Target, the nickel uptake substrate-specific transmembrane region from Maioricimonas rarisocia (possibly one domain of it): MRYRTMRSVCFSLLSGGLLAAALGCGGSEGPERADIYGTMTYEGKPVAYAQLQYTPDADQGHSGPQTLLYVRDGHFDSKGKGPTIGPHVLKVYAYDGVSTELEPEGKMLMPEYVETVDIEEGRYEIDYTFPRESNG

Starting design, a 65-residue minibinder: DFRTQMSEIVYLAEQDPTVEGLERYLDRLEALFSAMPAEEAKELYPLQDIVFSLAFRAEARAAAA

Structure prediction before any mutation:
């Protein structure tokens, strides 16, 4: 892994190590973001790769950026860069992690999951257990 | 306007799909969404979805290596 910006750790990736003194704030986003972490399972097993996509619910008059969180080996942590505060539509795309050249994430484990959620301020755990019915 | 700016960013992201590059493009898109009205944002989220897909695949590729 090559050096990404040492200051802005939008990637607080799994990179080892250093407290990357450049992280923390330097160029932080807006002030109304949650900081969420947790797990994802499918049929009782950790999901190898998944995307959690939080979209502000424009039908409720909210706007702003979408937030993408990556699940790896059943775990995710937004590390202070979670979705903005307010109502969102959550979409989940989960994959089996059996990489090929054209599908590095592998094959989908389930159809797109959709849920309407209200994002609260603070740092808290959310655990996603699948399969389950989408709801809006 | 926002659509034109976002379309340019998507084009650039498609030309430079590195993990570092895509993070910069996502930051620029975030700034645009933070400035735009909700009704306009609703029409433009598909453009951001393109960059999200590129970023997701870049991360998955890196993790697989």
């Amino acid at each position: 892994m090559r050096y990404r910006t040492m200051r802005s750790v939008c990637f607080s990736l799994l990179s080892g190590g250093l407290l990357a003194a450049a992280l923390g704030c330097g160029g932080s986003e807006g002030p109304e973001r949650a900081d969420i972490y947790g797990t994802m399972t499918y049929e009782g097993k950790p999901v190898a790769y998944a995307q959690l996509q939080y979209t502000p619910d424009a039908d409720q008059g909210h706007s702003g950026p979408q937030t993408l969180l990556y699940v790896r080996d059943g775990h995710f942590d937004s590390k202070g860069k979670g979705p903005t505060i307010g109502p969102h539509v959550l979409k989940v795309y989960a994959y089996d992690g059996v990489s090929t050249e054209l599908e590095p994430e592998g094959k989908m484990l389930m159809p797109e999951y959709v849920e309407t959620v209200d994002i609260e301020e603070g740092r808290y755990e959310i655990d996603y257990t699948f399969p389950r019915e989408s709801n809006g | 306007d926002f659509r034109t700016q976002m379309s340019e960013i998507v084009y650039l992201a498609e030309q430079d799909p590195t993990v570092e590059g895509l993070e910069r493009y996502l930051d620029r898109l975030e700034a645009l969404f933070s400035a735009m009205p909700a009704e306009e944002a609703k029409e433009l989220y598909p453009l951001q979805d393109i960059v999200f897909s590129l970023a997701f695949r870049a991360e998955a590729r890196a993790a697989a290596a």

The site was a set of target strands carrying Tyr49, Gln51, Gln53, Leu68, Tyr70, Arg72 and Tyr95, flanked by one loop running from Ala58 to Gln66 and another bearing Pro104 and Glu105. The binder laid helix 3 across it, with some support from helix 2. All structures and effects described here were computed, not determined by experiment. Each step was compared with the reference, meaning the best design up to that point.

## Step 1: E20S and E23M

With E20S and E23M, the binder was predicted to grip the target about the same. On binder helix 2, Glu20 had formed a salt bridge with target Arg2, which serine gave up, while Met23 only grazed target Tyr70. The salt bridge seemed dispensable, and the starting design remained the reference.

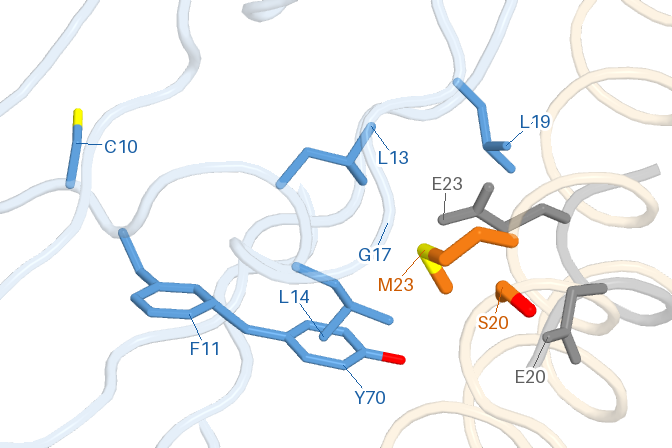
E23M and E20S with target Tyr70, Phe11, Leu13 and Leu14, showing old side chains in gray, new ones in orange and target residues in blue. The close-ups each come from a single predicted structure, whose polar contacts are dashed; the text counts only contacts that most of the models share.

## Step 2: E23V and F56L

The binder bearing E23V and F56L was modelled to stick as well as the reference, and was not kept. Position 23 made no lasting contact either way. On helix 3, Phe56 had lain against target Tyr49, Ala50, Gln51, Tyr70, Tyr95 and Glu105, whereas leucine reached only Gln51 and Tyr95. A smaller hydrophobic side chain was apparently adequate here.

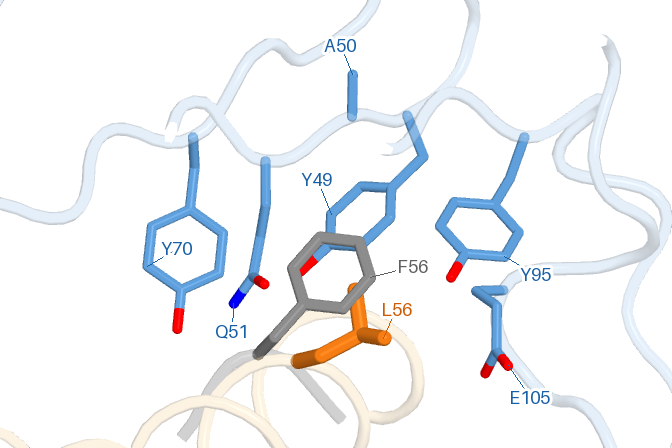
F56L among target Tyr49, Gln51, Tyr70 and Tyr95.

## Step 3: E20D

When E20D was applied, predicted binding stayed essentially unchanged, and the reference stood. Aspartate kept the charge but had less reach, and the link to target Arg2 disappeared. Made alone, this mutation was cleaner evidence that the salt bridge contributed little.

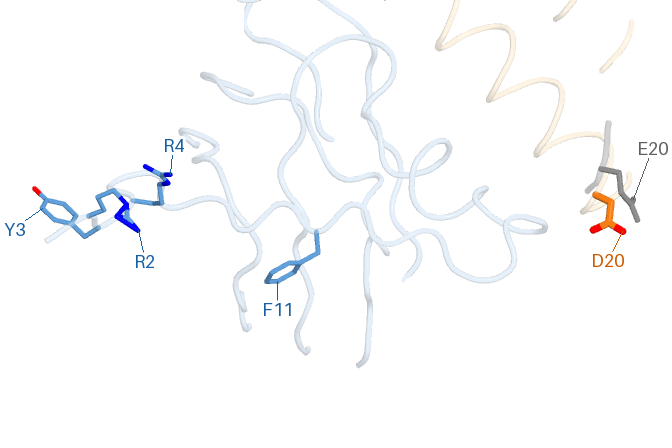
E20D with target Arg2, Tyr3, Arg4 and Phe11.

## Step 4: E20V and D27P

E20V with D27P was expected to leave the complex about as stable as before. Valine also let go of target Arg2, position 27 stayed clear of the target, and binder Arg57 added packing against target Glu105. Proline usually strains a helix, but no net cost showed. Neither mutation was retained.

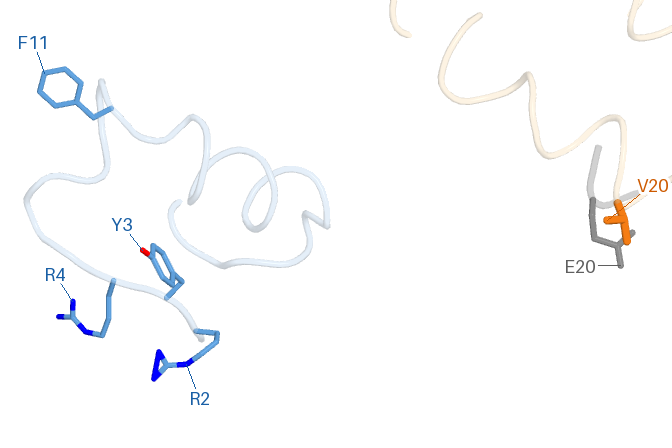
E20V with target Arg2, Tyr3, Arg4 and Phe11.

## Step 5: E23G, Y45F, Q48L and A63H

With E23G, Y45F, Q48L and A63H, the predicted grip was worse, and the set was dropped. The variant could not be placed reliably, so only the old contacts offered clues. Binder Tyr45 had rested on target Thr55, Pro56 and Gln66 and hydrogen-bonded to the Gly64 backbone. Binder Gln48 had touched target Gln66, and Ala63 had touched target Tyr49. Losing the tyrosine hydroxyl may have hurt, as may a flexible glycine in helix 2.

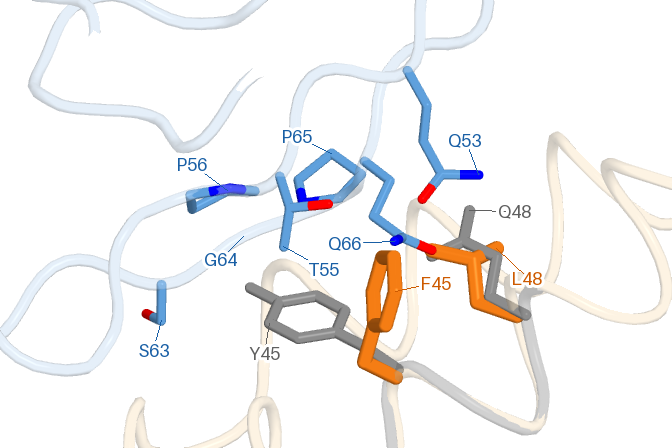
Y45F and Q48L, laid onto the earlier design's pose, with target Thr55, Pro56, Gly64 and Gln66.

## Step 6: A41D

The binder bearing A41D was computed to hold on about as well as the reference. Where alanine had made no stable contact, Asp41 on helix 3 hydrogen-bonded to the backbone of target Gly64. Binder Gln48 and Arg57 also gained contacts. An added hydrogen bond may only repay the cost of stripping water from a charged group. The mutation was not kept.

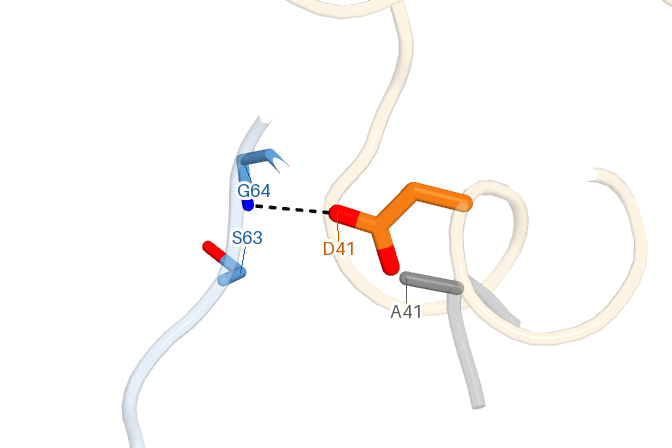
A41D beside target Ser63 and Gly64.

## Step 7: E59R

Once E59R was applied, predicted binding strengthened, and this became the reference. On helix 3, Glu59 had leaned on target Tyr70 and formed a salt bridge with target Arg72. Arginine kept only the Tyr70 contact, but binder Gln48 gained a hydrogen bond to the target Gln66 backbone, and Arg57 packed against target Glu105.

Both additions had appeared in step 6 without benefit, so the contacts did not fully explain the gain. Arginine's flat, positive end may simply have suited the tyrosine ring better.

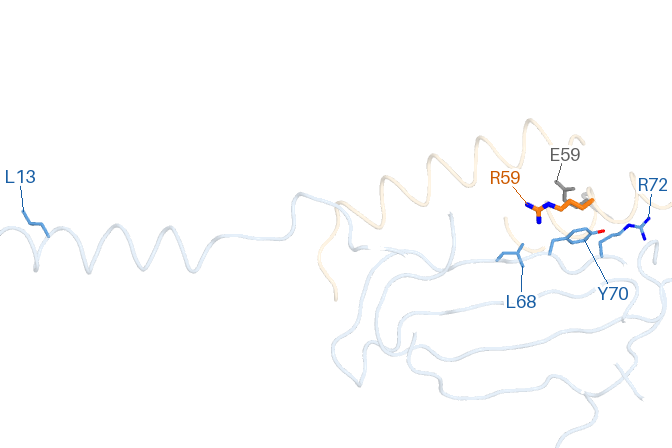
E59R with target Leu68, Tyr70 and Arg72.

## Step 8: D27L, F33M, F56L and A60P

D27L, F33M, F56L and A60P together were expected to weaken the complex greatly, and were discarded. No dependable binding arrangement emerged. In the reference, binder Asp27 had paired with target Lys81, Phe33 had covered target Gly64 and Pro65, and Ala60 had sat against target Pro104 and Glu105. Since F56L had been tolerated earlier, a proline distorting the main binding helix was a likelier culprit, though it was not tested alone.

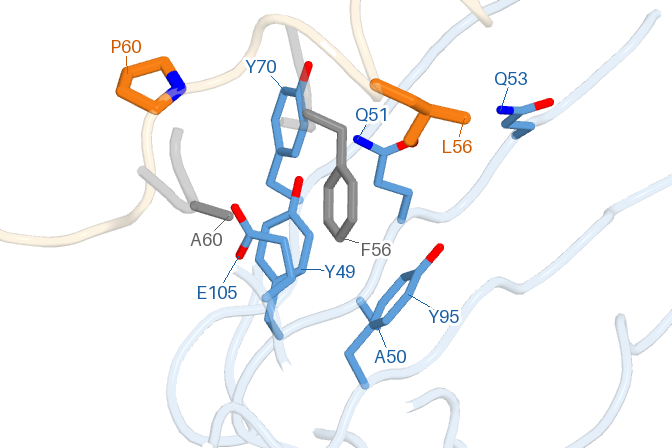
F56L and A60P with target Tyr49, Gln51, Tyr70, Tyr95 and Glu105.

## Step 9: Q48Y, F56M, R59L and A63E

With Q48Y, F56M, R59L and A63E, the binder was predicted to grip less well, so the reference stayed. Tyr48 reached target Pro65 and Gln66, while Glu63 hydrogen-bonded to target Tyr49 and paired with target Arg72. Against that, Met56 retained only target Gln51 and Tyr70, and binder Phe33 left target Pro65. Leu59 still met target Tyr70, but lacked arginine's charge. The losses apparently outweighed the new polar contacts.

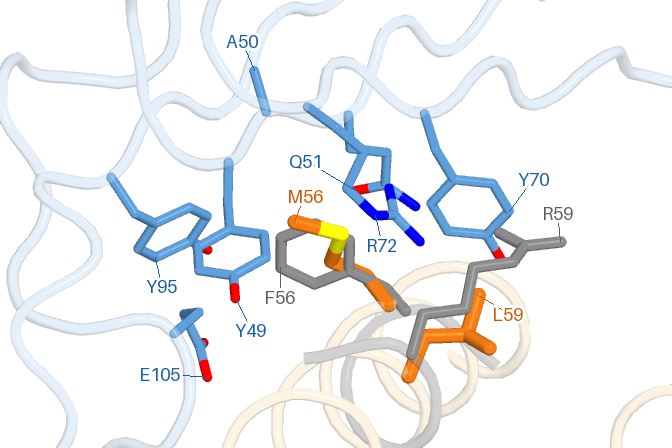
F56M and R59L with target Tyr49, Gln51, Tyr70 and Arg72.

## Step 10: D49S and A63L

The binder bearing D49S and A63L was modelled to stick better than the reference, and replaced it. Ser49 kept aspartate's hydrogen bond to target Gln66 and added one through its backbone. Near the end of helix 3, Leu63 extended alanine's contact with target Tyr49 to include Arg72. Binder Phe56 gained a backbone hydrogen bond to that tyrosine, and Ala60 settled against it, although Arg57 lost its packing on target Glu105. A smaller polar residue and a larger hydrophobic one may together have seated the helix better.

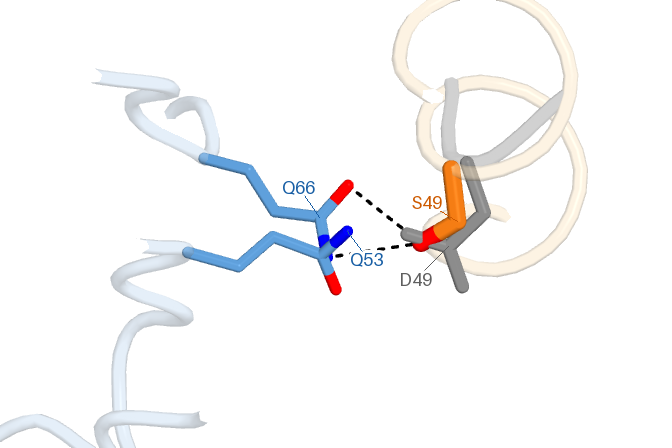
D49S with target Gln53 and Gln66.

## Step 11: Y45R and A55N

When Y45R and A55N were applied, computed binding weakened sharply, and neither was kept. The variant's position was too uncertain to read contacts from. Arginine probably could not reproduce the fit of the Tyr45 ring against target Thr55, Pro56 and Gln66. Binder Ala55 had only brushed target Tyr70, but asparagine is a poorer helix former and could also have contributed.

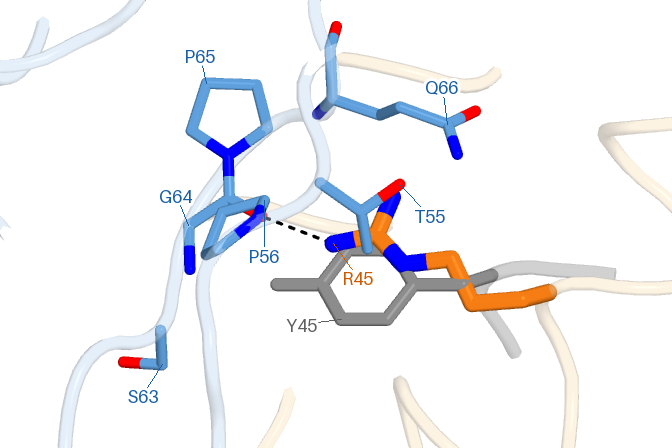
Y45R with target Thr55, Pro56, Gly64 and Gln66.

## Step 12: A35E and P37G

A35E with P37G was expected to strengthen the complex, and both entered the reference. Position 35 stayed off the target, and Gly37, in the loop before helix 3, came just within reach of target Ser63. Neighbouring binder Ala38 now met target Ala58 and Gly61, while Ser49 lost its backbone hydrogen bond. A more flexible loop may have let the start of helix 3 move closer.

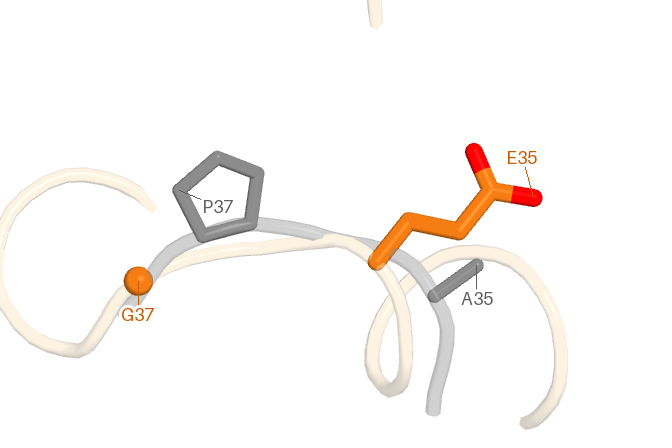
A35E and P37G, with no target residue near enough to draw.

## Step 13: M6V, E30D, A31P and A62E

With M6V, E30D, A31P and A62E, the predicted grip improved, and all four were carried forward. Only position 30, on helix 2, touched the target, and aspartate preserved both the salt bridge to target Arg33 and the packing against Pro65. Binder Ser49 recovered its backbone bond to target Gln66, while some contacts with target Gln53, Gly61 and Gly64 were lost. These shifts did not explain the improvement.

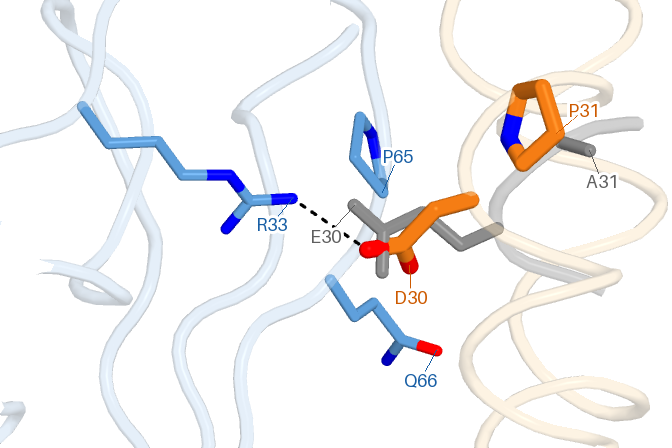
E30D and A31P with target Arg33, Pro65 and Gln66.

## Step 14: F52L, A55F, R57V and A64D

The binder bearing F52L, A55F, R57V and A64D was predicted to stick far worse than the reference, and was set aside. In the middle of helix 3, Phe52 had spanned target Gln53, Gln66, Thr67 and Leu68, but leucine kept only Gln66 and Leu68. Val57 still touched target Pro104 but could not form the salt bridge to Glu105. Phe55 and Asp64 made only glancing contacts, and the Phe56 backbone bond and Ala60 packing with target Tyr49 were lost. Thinner packing and the missing charge pair were both plausible causes.

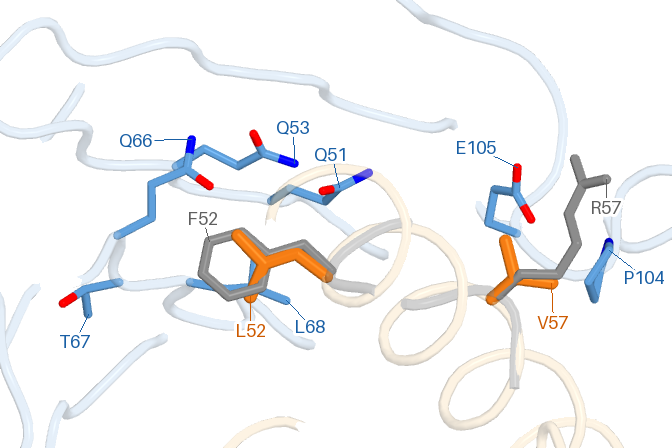
F52L and R57V with target Gln53, Gln66, Leu68, Pro104 and Glu105.

## Step 15: Y45I, F52W, R59W and A60F

When Y45I, F52W, R59W and A60F were applied, modelled binding fell steeply, and the reference was retained. Ile45 held only target Gln66, losing the rest of tyrosine's packing and its hydrogen bond. Trp52 gave up target Gln53 and Gln66 despite its size. Trp59 spread across target Tyr49, Tyr70 and Arg72, and Phe60 kept alanine's partners, but binder Arg61 came off target Pro104 and Leu63 off target Tyr49. The extra bulk may have lifted the end of the helix.

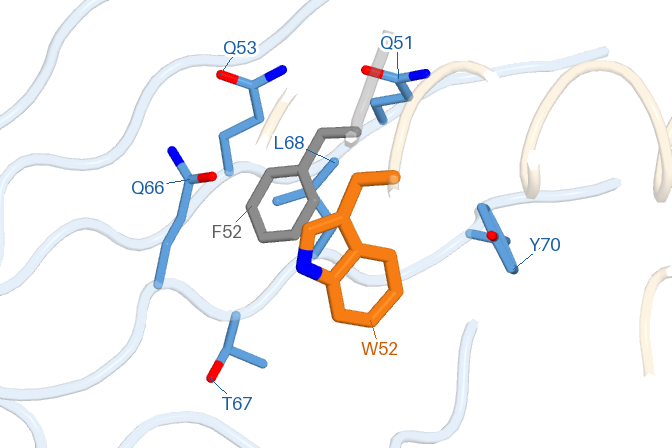
F52W with target Gln53, Gln66, Thr67 and Leu68.

## Step 16: D30E, Y45Q, R57N and R59M

D30E, Y45Q, R57N and R59M were expected to weaken the complex severely, and were not adopted. The modelled placement was unreliable. D30E restored a residue that had made the same contacts, so suspicion fell on the others, which removed the binder's Tyr45 ring, the charge facing target Glu105 and the arginine favored in step 7.

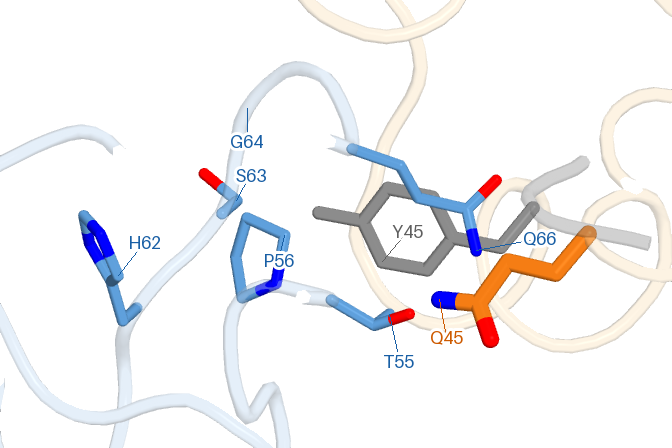
Y45Q with target Thr55, Pro56, Gly64 and Gln66.

## Step 17: A38L

With A38L, the computed grip was about the same, so alanine stayed. Binder Ala38 had touched only target Ala58, whereas leucine also reached Gly61, His62 and Ser63. Binder Ser49 regained a hydrogen bond to target Gln53. That largely polar target loop probably offered little reward for extra hydrophobic surface.

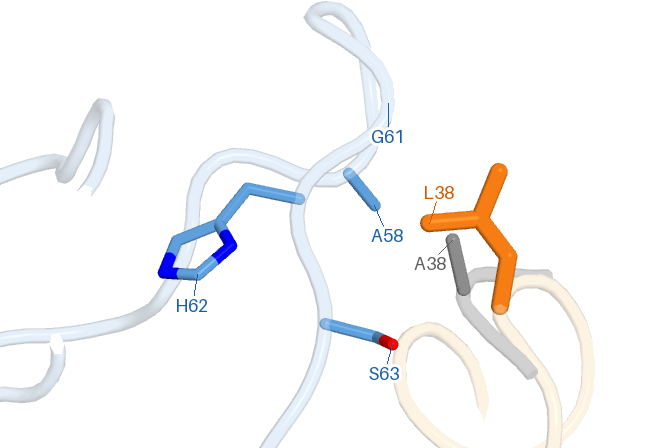
A38L with target Ala58, Gly61, His62 and Ser63.

## Step 18: S49G and A64R

The binder bearing S49G and A64R was predicted to stick worse than the reference, and was dropped. Binder Ala64 had scarcely reached target Ser99, while arginine lay along Ser99, Thr100 and Glu101, hydrogen-bonding to Ser99 and the Thr100 backbone. Gly49, however, lost serine's hydrogen bonds to target Gln66 and may have loosened helix 3. Gains at the tip seemingly could not cover a loss in the middle.

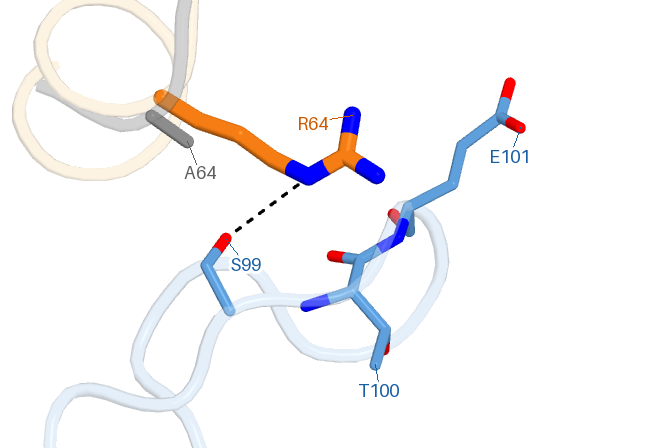
A64R with target Ser99, Thr100 and Glu101.

## The resulting design

The best design came from step 13 and was predicted to bind far better than the start. It carried M6V, E30D, A31P, A35E, P37G, D49S, E59R, A62E and A63L, and its interface was modelled with confidence.

Final sequence: DFRTQVSEIVYLAEQDPTVEGLERYLDRLDPLFSEMGAEEAKELYPLQSIVFSLAFRARARELAA

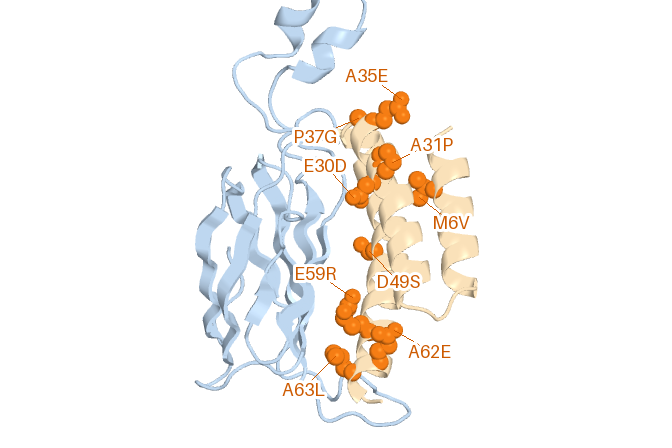
The whole final complex, with the target in pale blue, the binder in pale orange and side chains that differ from the start as orange spheres.

## What this target wants from a binder

The predictions favored a helix presenting Tyr45, Phe52 and Phe56 to the target strands. Every variant that replaced Tyr45 or Phe52 fared worse, though always alongside other mutations, while position 56 tolerated leucine. The only gain traced to a single mutation was arginine at binder position 59, against target Tyr70.

Around that core, the favored designs offered polar Gln48 and Ser49 to target Gln66, a small Ala60 and hydrophobic Leu63 to target Tyr49, and Phe33 to target Pro65, with glycine in the loop before helix 3. They paired an acid at binder position 30 with target Arg33, Lys42 with target Asp59, and Arg57 with target Glu105.

The predictions disfavored combinations that put proline or glycine inside helix 3, crowded it with larger aromatics or removed Arg57. They were largely indifferent to the salt bridge at binder position 20 and to extra contacts from positions 38 and 41.